How do you grip a protein surface made mostly of positive charges, amides and backbone, with only scattered hydrophobic side chains? Polar groups are comfortable in water, so a binder has to repay whatever hydration it strips from them. That was the problem posed by this site on the relaxosome protein TraY from Escherichia coli.

Target sequence: MKRFGTRSATGKMVKLKLPVDVESLLIEASNRSGRSRSFEAVIRLKDHLHRYPKFNRAGNIYGKSLVKYLTMRLDDETNQLLIAAKNRSGWCKTDEAADRVIDHLIKFPDFYNSEIFREADKEEDITFNTL

The starting antibody Fv, which had no reliable placement on the target: VH: QVQLQQSGPRLVRPSQTLSLTCAISGDSISNEDVRWSWIRQSPSRGLEWLGRTYYYSSWRNKYAVSVESRITVNPDTSRNQFTLQLNSVTPEDTALYYCARFLLITDYGIVVDYWGQGTLVTVSS VL: QSALTQPASVSGSPGQSITISCTGTSSDDGEDYPVHWYQQHPDKAPKVLLYEVSKRPSGVSSRFSGSKSGNTASLTISGLQAEDQADYHCQSDTDSGPYVFGGGTKLTVL

Modelled complex:
Amino acid sequence: MKRFGTRSATGKMVKLKLPVDVESLLIEASNRSGRSRSFEAVIRLKDHLHRYPKFNRAGNIYGKSLVKYLTMRLDDETNQLLIAAKNRSGWCKTDEAADRVIDHLIKFPDFYNSEIFREADKEEDITFNTL
Amino acid sequence: QVQLQQSGPRLVRPSQTLSLTCAISGDSISNEDVRWSWIRQSPSRGLEWLGRTYYYSSWRNKYAVSVESRITVNPDTSRNQFTLQLNSVTPEDTALYYCARFLLITDYGIVVDYWGQGTLVTVSS
Amino acid sequence: QSALTQPASVSGSPGQSITISCTGTSSDDGEDYPVHWYQQHPDKAPKVLLYEVSKRPSGVSSRFSGSKSGNTASLTISGLQAEDQADYHCQSDTDSGPYVFGGGTKLTVL
């Protein structure tokens, strides 16, 4: 359990850099779910880290376009999982997060609380709710 | 015991390409727990990480933003070595260049545990 | 300009204790990243001195210790000896970019 270097209960701020067309997917998903854009990204990132500890980057499926920035606030567990993931993959933290959020939006266009990954469901093929 | 042996020219003219090689003994370039990097050192900038090549499920590269338009770091698995190519050099690229092995200690920590001997490269007419 | 700030120089007499600081200057430097320390004698490559803030590799004297509070890491050398005269570099990671090194600290033993 980490006791130092951890921000207060407000969490760790992480900046996402998203292509405009991906940001549009996030906005649409957040409108349907009723969550804020930032919270939509956070819950999807957290779920992705639990489902895919070892994530191979998906190919680029979006065109080269202008980018948008979005700030996420991560709890300690999610922040530590993200740092471990980026160290394994060799990407920087913000690129790792963006790649995972993009992949999650593709696999789960809509994401409800009932679809949140649980430890008992941990398998390499974790697509119960991928429709 | 891991050793990193550097080779390459020490004098490069402006606008040309700086090329260095790092030969690895005592480890495999395909070791998934490490990252093979180039670092340079100058009095004005101190130590500066330039980029890396490494194997994790596939070969990957990552470069510092400051040089990413000019740099290539390539593995050579048959010779167990990796190279640095830095294009369009200027006198500001004059520095002591090191190859280095970055070891992944924990899921969130990475440290340089082996350094090459260093190559002082001068960029001058 | 380095994202990690170290004093340019520090001096001390044999037997004294000295401390070298390494301070992150932005949120991008990540307070959650461990800090590593390297010792570099003249004309030699750096060598890892401490890793993950305070851990000593085999063969490194217990006179070298490290700590971190917030965005500031500290390297402490107790019982200063002539052979401790060297450059000391801190290194960490960032959220958006490459690994970063401090500007380096030249330690002079008087």
């Amino acid at each position: 359990m980490k006791r130092f270097g951890t921000r207060s209960a407000t969490g760790k701020m992480v900046k996402l850099k998203l292509p405009v067309d991906v940001e549009s997917l996030l906005i649409e998903a957040s409108n349907r779910s009723g969550r804020s854009r930032s919270f939509e990204a956070v819950i999807r990132l957290k779920d992705h880290l639990h489902r895919y500890p070892k994530f191979n980057r998906a190919g680029n499926i979006y065109g080269k376009s202008l980018v948008k920035y979005l700030t996420m606030r991560l709890d300690d567990e999610t922040n530590q999982l993200l740092i471990a993931a980026k160290n394994r993959s060799g990407w920087c933290k913000t690129d790792e997060a963006a790649d995972r959020v993009i992949d999650h939006l593709i696999k789960f266009p809509d994401f409800y609380n009932s679809e949140i990954f649980r430890e008992a469901d941990k398998e390499e093929d974790i697509t119960f709710n991928t429709l | 015991q891991v050793q990193l042996q550097q080779s390459g020219p020490r004098l490069v003219r402006p606008s040309q390409t700086l090329s260095l090689t790092c030969a690895i003994s005592g480890d495999s370039i395909s070791n998934e727990d490490v990252r093979w990097s180039w670092i340079r050192q100058s009095p004005s900038r101190g130590l500066e990480w330039l980029g890396r090549t490494y194997y994790y499920s596939s070969w990957r590269n990552k470069y510092a933003v400051s040089v990413e338009s000019r740099i290539t770091v390539n593995p050579d698995t048959s010779r167990n070595q990796f190279t640095l190519q830095l294009n369009s050099v200027t006198p500001e690229d004059t520095a002591l260049y090191y190859c280095a092995r970055f070891l992944l200690i924990t899921d969130y920590g990475i440290v340089v545990d082996y350094w090459g001997q260093g190559t002082l490269v001068t960029v001058s007419s | 300009q380095s994202a990690l700030t170290q004093p340019a120089s520090v001096s001390g007499s044999p037997g004294q204790s000295i401390t070298i600081s390494c301070t992150g200057t932005s949120s991008d430097d990540g307070e959650d990243y461990p800090v590593h320390w390297y010792q570099q004698h003249p004309d030699k490559a750096p060598k890892v001195l401490l890793y993950e803030v305070s851990k000593r590799p085999s063969g490194v004297s217990s006179r070298f210790s490290g700590s971190k509070s917030g965005n500031t890491a500290s390297l402490t050398i107790s019982g200063l000896q002539a052979e401790d005269q060297a450059d000391y570099h801190c290194q960490s990671d960032t959220d958006s970019g490459p690994y970063v090194f401090g500007g380096g600290t030249k330690l002079t033993v008087l």

Structures and outcomes alike were computed rather than measured, each effect coming from a comparison of predicted interfaces. H: and L: mark the binder's heavy and light chains, and unprefixed residues belong to the target. Numbering is sequential along each chain.

## Round 1: H:R35Q and H:R60Y

In silico, H:R35Q with H:R60Y lowered affinity relative to the start. The edits removed positive charges from CDR-H1 and CDR-H2, but neither design docked convincingly, so no contact could explain the loss.

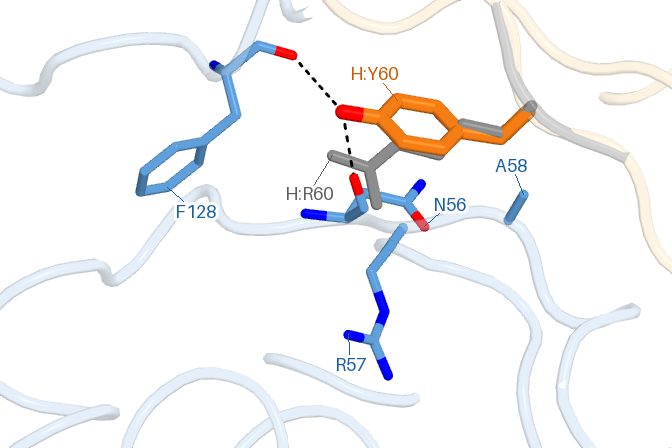
H:R60Y near target N56, R57, A58 and F128, with the old binder overlaid on the new pose (old side chain gray, new orange, target blue). These views use one predicted model apiece and draw its polar contacts as dashes; the text counts only contacts that most of the models share.

## Round 2: L:S27Y and L:S96Y

L:S27Y with L:S96Y was predicted to weaken binding. Small serines in CDR-L1 and CDR-L3 became bulky aromatics, and the binding mode remained unresolved.

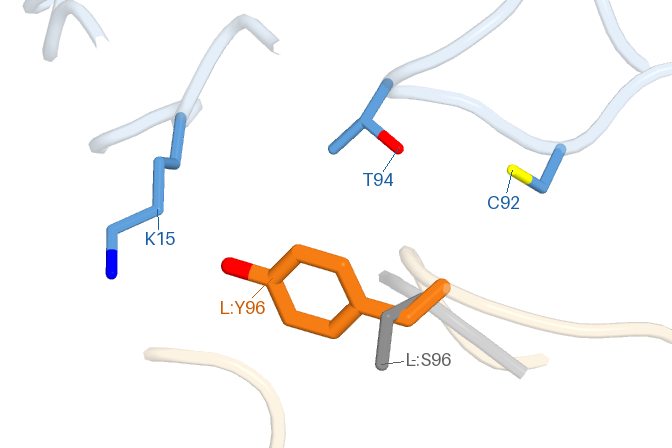
L:S96Y with target K15, C92 and T94.

## Round 3: H:R35L, H:Y54L and H:D107E

In terms of predicted binding, H:R35L, H:Y54L and H:D107E together were neither a clear gain nor a loss. Leucines in CDR-H1 and CDR-H2 and a longer acid in CDR-H3 left the placement uncertain, and the starting design stayed.

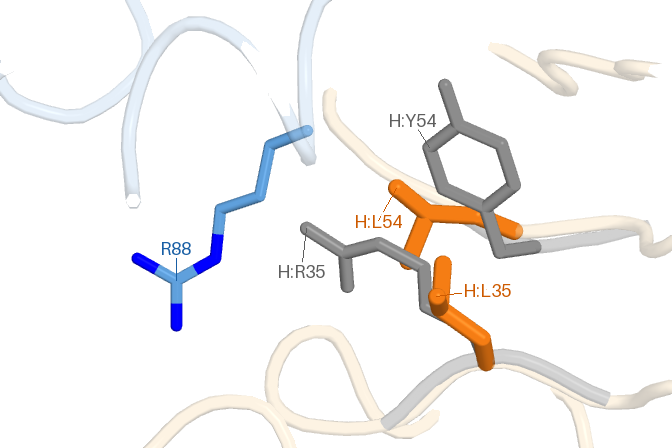
H:Y54L and H:R35L near target R88, with the old binder overlaid on the new pose.

## Round 4: H:Y108S and L:Y33M

H:Y108S with L:Y33M seemed to leave computed affinity lower. CDR-H3 and CDR-L1 each lost an aromatic ring, though there was still no dependable geometry to interpret.

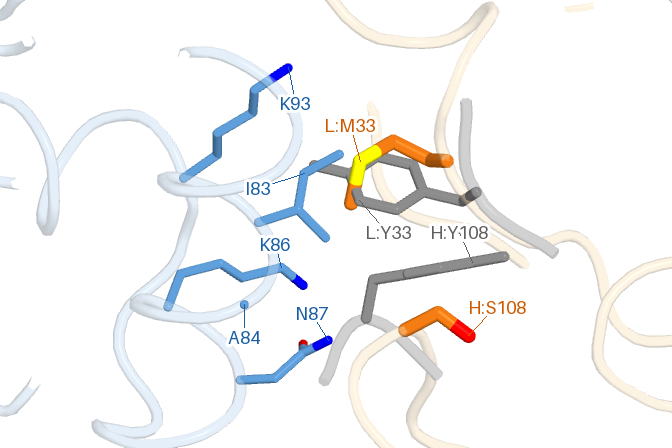
L:Y33M and H:Y108S with target I83, A84, K86, N87 and K93.

## Round 5: H:L104R and H:Y108F

When H:L104R and H:Y108F were introduced, the predicted verdict was improved binding. A credible pose emerged, with CDR-H3 against a target helix: H:R104 lay on N87 and R88, and H:F108 on Q80 and A84.

Phenylalanine lacks tyrosine's hydroxyl and may have been easier to bury beside A84, while arginine can stack against amides and even other arginines. Their contributions were not separated, and both were carried forward.

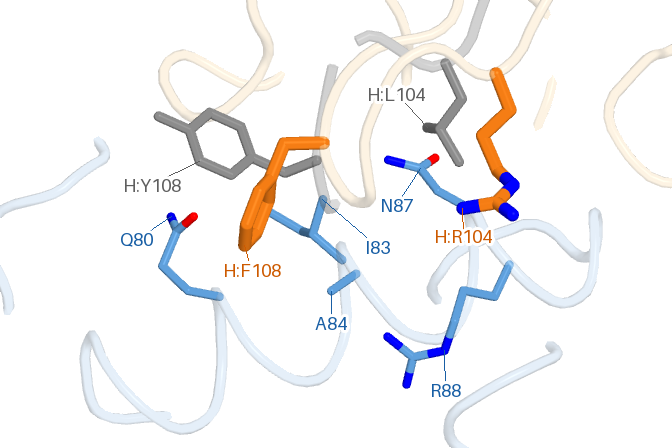
H:Y108F and H:L104R with target Q80, I83, A84, N87 and R88.

## Round 6: L:Y33S

In silico, L:Y33S alone lowered affinity sharply against the best design so far. The CDR-L1 tyrosine had rested on target I83, and with serine the binder lost its defined pose. The ring probably covered a hydrophobic spot that serine could not reach.

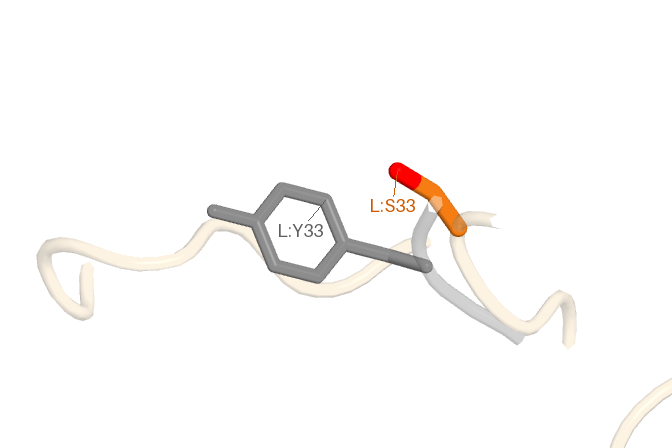
L:Y33S, with the old binder overlaid on the new pose and no target residue near enough to draw.

## Round 7: H:S57H and H:R104K

H:S57H with H:R104K was predicted to leave binding about unchanged. Histidine kept serine's hydrogen bond to target N56 and added packing there, while lysine lay against N87 and R88 as arginine had. Elsewhere, L:D29 gained a salt bridge with K12 and H:R35 lost its bond to the N87 backbone. The replacements apparently did similar jobs, and neither was kept.

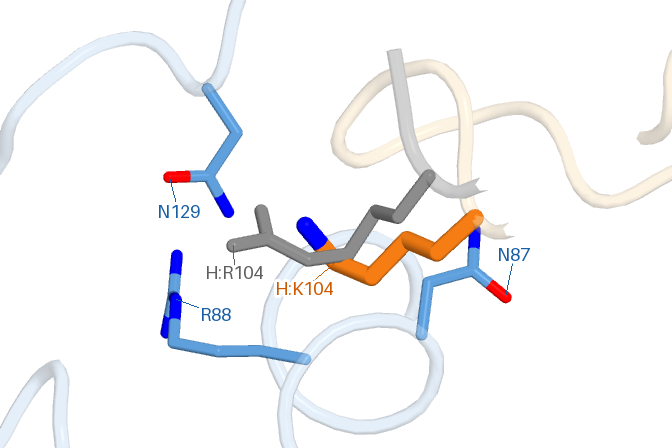
H:R104K with target N87, R88 and N129.

## Round 8: H:Y54H, H:Y56H and L:Y33D

For modelled binding, H:Y54H, H:Y56H and L:Y33D were a step backward. In CDR-H2, H:Y54 had hydrogen-bonded to the backbone of target S89 and G90, and H:Y56 had covered N56, R88 and S89. L:Y33 had touched I83.

The variant could not be placed reliably. Smaller rings or a carboxylate facing isoleucine could each have been responsible.

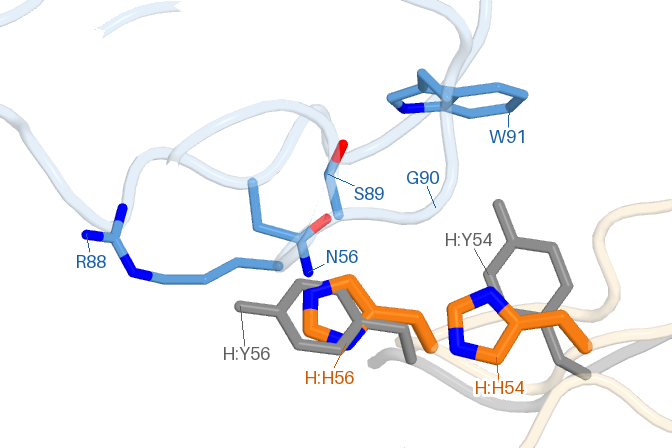
H:Y56H and H:Y54H with target N56, R88, S89, G90 and W91.

## Round 9: L:E31Y

L:E31Y seemed to leave predicted affinity about where it was. The glutamate had only grazed target F4, and tyrosine found no lasting partner. Some heavy-chain packing appeared, while L:D32 lost packing with I83 and L:D95 with K93. The ring apparently added little and was not retained.

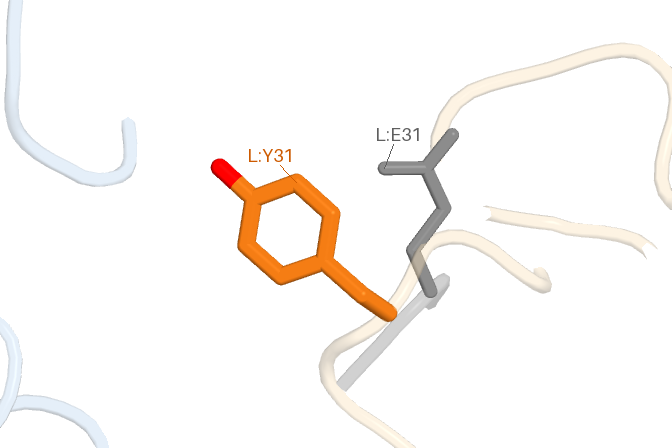
L:E31Y, with the old binder overlaid on the new pose and no target residue in drawing range.

## Round 10: L:V53D

With L:V53D introduced, the computed verdict was a slight improvement in binding, and the edit was kept. Neither residue at this CDR-L2 position touched the target consistently, so contacts did not explain it. An extra negative charge near a basic surface might have helped at a distance.

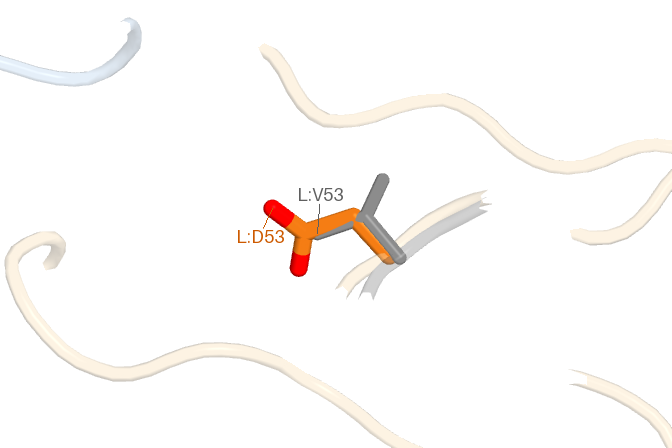
L:V53D, with the old binder overlaid on the new pose and no target residue close enough to show.

## Round 11: H:R60Y and H:L103S

In silico, H:R60Y with H:L103S lowered affinity greatly. H:R60 had hydrogen-bonded to target N56 and the S89 backbone, and H:L103 in CDR-H3 had leaned on N129. Afterward, no trustworthy pose remained. Tyrosine cannot reproduce arginine's spread of hydrogen-bond donors, but the lost leucine packing may also have mattered.

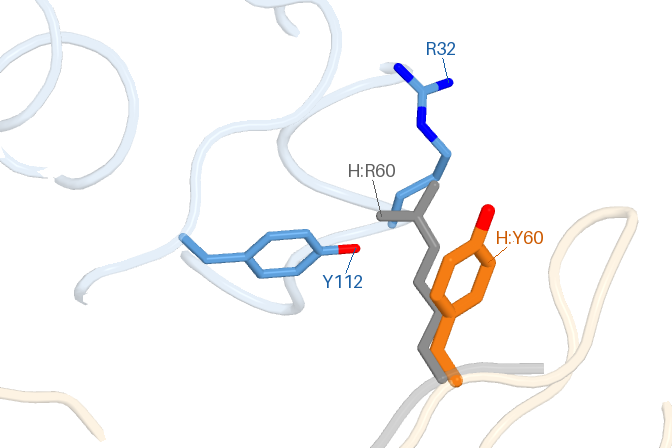
H:R60Y near target R32 and Y112, with the old binder overlaid on the new pose.

## Round 12: H:S30T and L:P98K

H:S30T with L:P98K was predicted to strengthen binding. Neither position, in CDR-H1 and CDR-L3 respectively, held a persistent target contact before or after, but the pose moved. L:T94 gained a hydrogen bond from its backbone to K86, H:Y54 switched from the backbone of S89 and G90 to that of R88, and H:R35 lost its own bond there.

The benefit was presumably indirect, perhaps from freeing the loop of a proline. Both edits joined the best design so far.

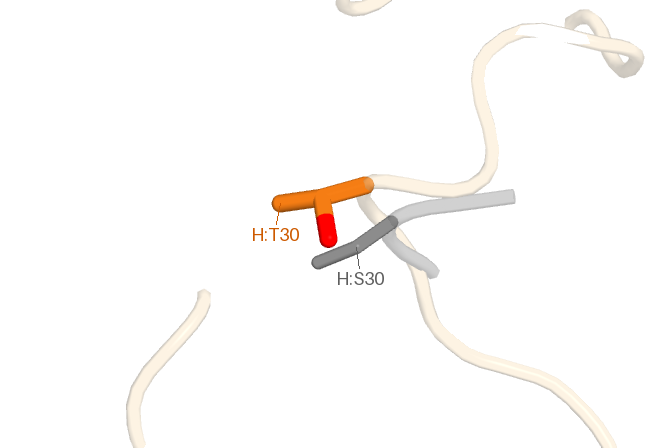
H:S30T, with no target residue near enough to draw.

## Round 13: H:S57M and H:R60L

In terms of expected binding, H:S57M with H:R60L was a step backward. Methionine touched target N56 without serine's hydrogen bond. Leucine kept arginine's contact with W91 but lost the bond to the S89 backbone, and neighboring hydrogen bonds rearranged. This suggested that packing alone was a poor substitute for polar contacts at this pair of CDR-H2 positions.

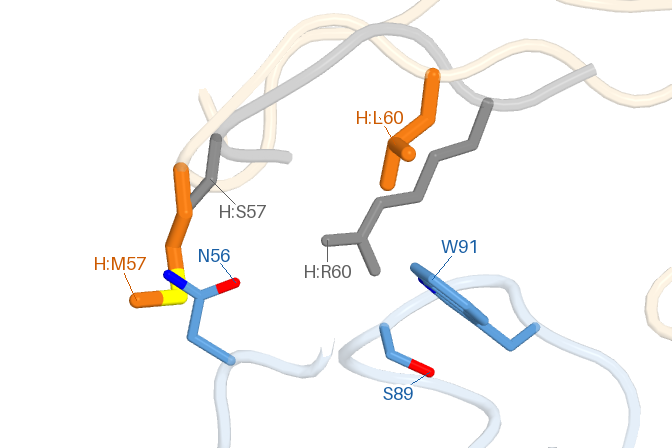
H:R60L and H:S57M with target N56, S89 and W91.

## Round 14: H:Y56D, L:D32Q and L:Y33K

H:Y56D, L:D32Q and L:Y33K together seemed to leave computed affinity far lower. L:D32 had formed a salt bridge with target K12, hydrogen-bonded to N79 and touched I83. L:Y33 had lain across I83 and K86, and H:Y56 across N56, R88 and S89.

The variant had no settled pose. Removing an acid and adding a lysine near target lysines was plausibly costly, as was losing the rings.

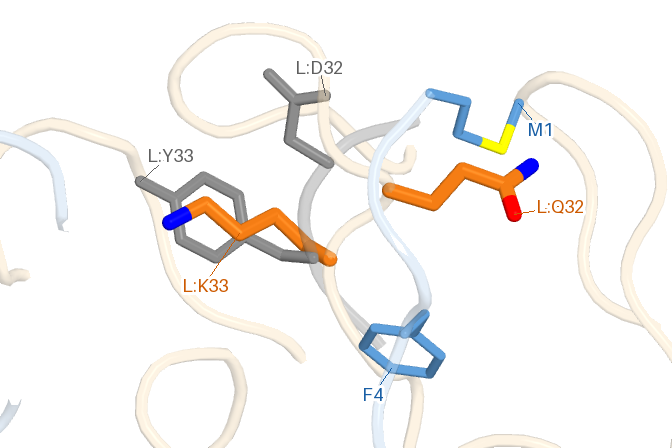
L:D32Q and L:Y33K near target M1 and F4, with the old binder overlaid on the new pose.

## Round 15: H:V34I, H:Y54L and L:D29V

Once H:V34I, H:Y54L and L:D29V were introduced, the predicted verdict was better binding. H:Y54 had bonded to the target R88 backbone and rested on G90, whereas leucine merely brushed S89 and G90. The other edited positions had no stable target contact in either form.

Meanwhile, H:R35 regained its bond to the R88 backbone, H:R104 settled against R88 and H:F108 reached M1. The edits may have let their neighbors seat better, though none could be credited alone. All were carried forward.

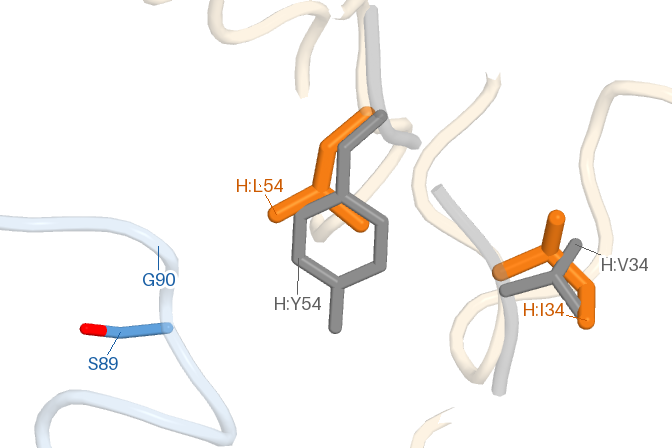
H:Y54L and H:V34I with target S89 and G90, the old binder overlaid on the new pose.

## Round 16: H:R60H and L:P57V

In silico, H:R60H with L:P57V lowered affinity. Histidine kept the bond to the target S89 backbone and the W91 contact, and also touched G90, but lost arginine's bond to N56. The edited CDR-L2 position made no regular contact either way.

As the pose shifted, H:E32 and H:Y56 engaged K54, while H:S57 lost its bond to N56 and H:F108 left M1 and K2. Histidine may have been too short to bridge N56 and S89.

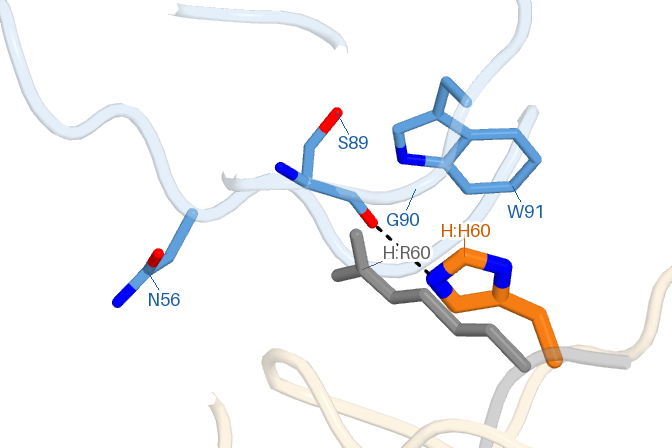
H:R60H with target N56, S89, G90 and W91.

## Round 17: H:R60Q and L:P34I

H:R60Q with L:P34I was predicted to weaken binding severely. Glutamine likewise held target S89 and W91 but missed N56. In CDR-L1, proline had sat against F4, whereas isoleucine met R3. The binder shifted, and H:F108 lost M1, K2 and F4. Disrupted packing at the target's N-terminus may have compounded the loss of arginine.

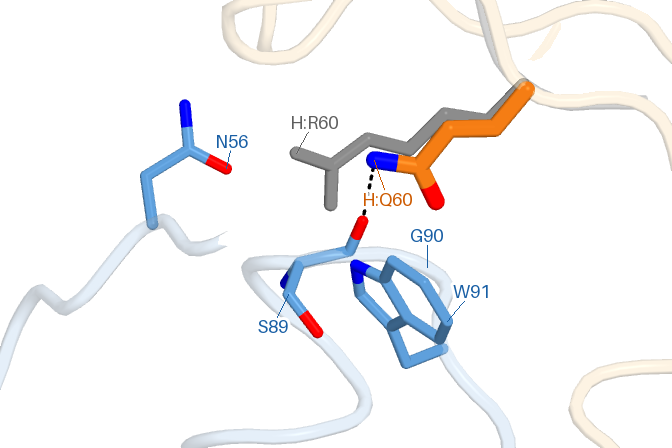
H:R60Q with target N56, S89, G90 and W91.

## Round 18: H:R104L, H:I105R and L:Y33Q

For predicted binding, H:R104L, H:I105R and L:Y33Q were a step back from the best design so far. H:L104 kept contact with target R88 and added N87, while H:R105, like the isoleucine before it, found no steady partner. L:Q33 only skimmed F4, giving up tyrosine's packing on I83 and K86 and its hydrogen bond to K86. That looked the likeliest cause, although it was not isolated here.

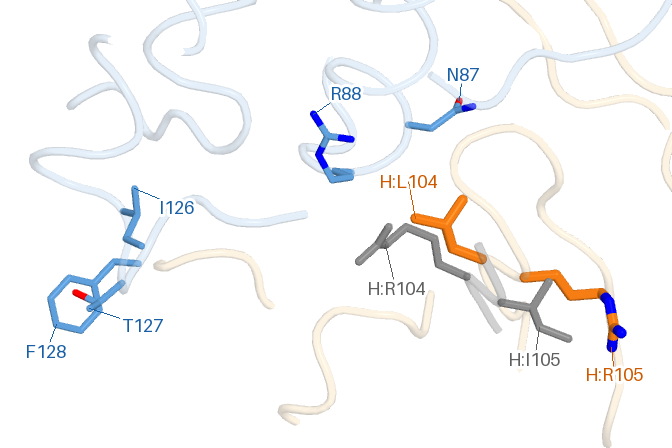
H:R104L and H:I105R with target N87, R88, I126, T127 and F128.

## Round 19: L:Y33S

L:Y33S, tried alone in this later background, seemed to leave modelled affinity lower. Serine lost the contacts with target I83 and K86 and scarcely reached F4. A pose survived this time, but H:D107 lost its salt bridge with R88, and the H:F108 backbone its bond to N87. The tyrosine therefore appeared to help seat CDR-H3 as well.

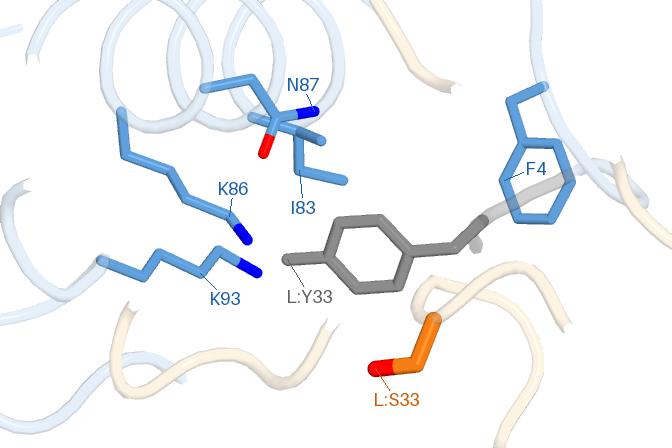
L:Y33S with target F4, I83, K86, N87 and K93.

## The resulting design and what the target wants

The overall best came from round 15 and was predicted to bind far better than the start, with moderate confidence in its interface. It carried H:S30T, H:V34I, H:Y54L, H:L104R, H:Y108F, L:D29V, L:V53D and L:P98K.

Final sequences: VH: QVQLQQSGPRLVRPSQTLSLTCAISGDSITNEDIRWSWIRQSPSRGLEWLGRTLYYSSWRNKYAVSVESRITVNPDTSRNQFTLQLNSVTPEDTALYYCARFLRITDFGIVVDYWGQGTLVTVSS VL: QSALTQPASVSGSPGQSITISCTGTSSDVGEDYPVHWYQQHPDKAPKVLLYEDSKRPSGVSSRFSGSKSGNTASLTISGLQAEDQADYHCQSDTDSGKYVFGGGTKLTVL

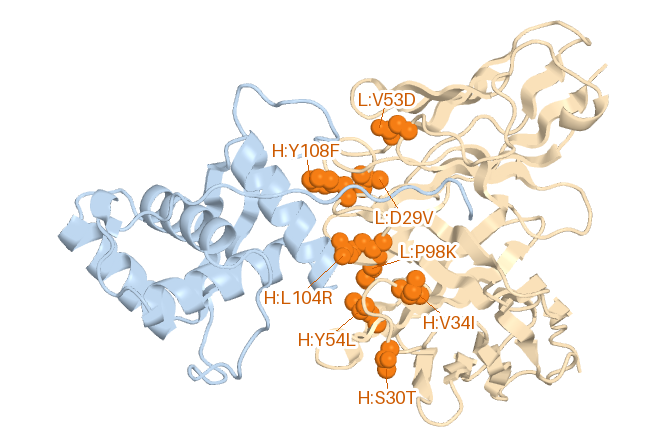
The whole final complex, with the target pale blue, the binder pale orange and side chains that differ from the start as orange spheres.

The predictions favored aromatic cover for the target's scarce hydrophobic surface. The firmest case was L:Y33 over I83 and K86, since it was replaced on its own. H:F108 spanned Q80, I83, A84 and the N-terminus, with L:P34 also against F4. Nearby, H:R104 lay against R88, where lysine also seemed acceptable.

Around that core, the models favored hydrogen-bond donors: H:R35 and H:R52 for the backbone of N87, R88 and G90, H:S57 for N56, and the long H:R60 bridging N56 and S89 beside the ring of H:Y56. Acids met the positive charges, pairing L:D32 with K12, L:D93 with K86, L:D95 with K93 and H:D107 with R88, though none was tested alone.

The predictions argued against small or polar nonaromatic replacements for L:Y33. They also disfavored every variant that replaced H:R60 or H:Y56, with the caveat that those changes always came with other edits.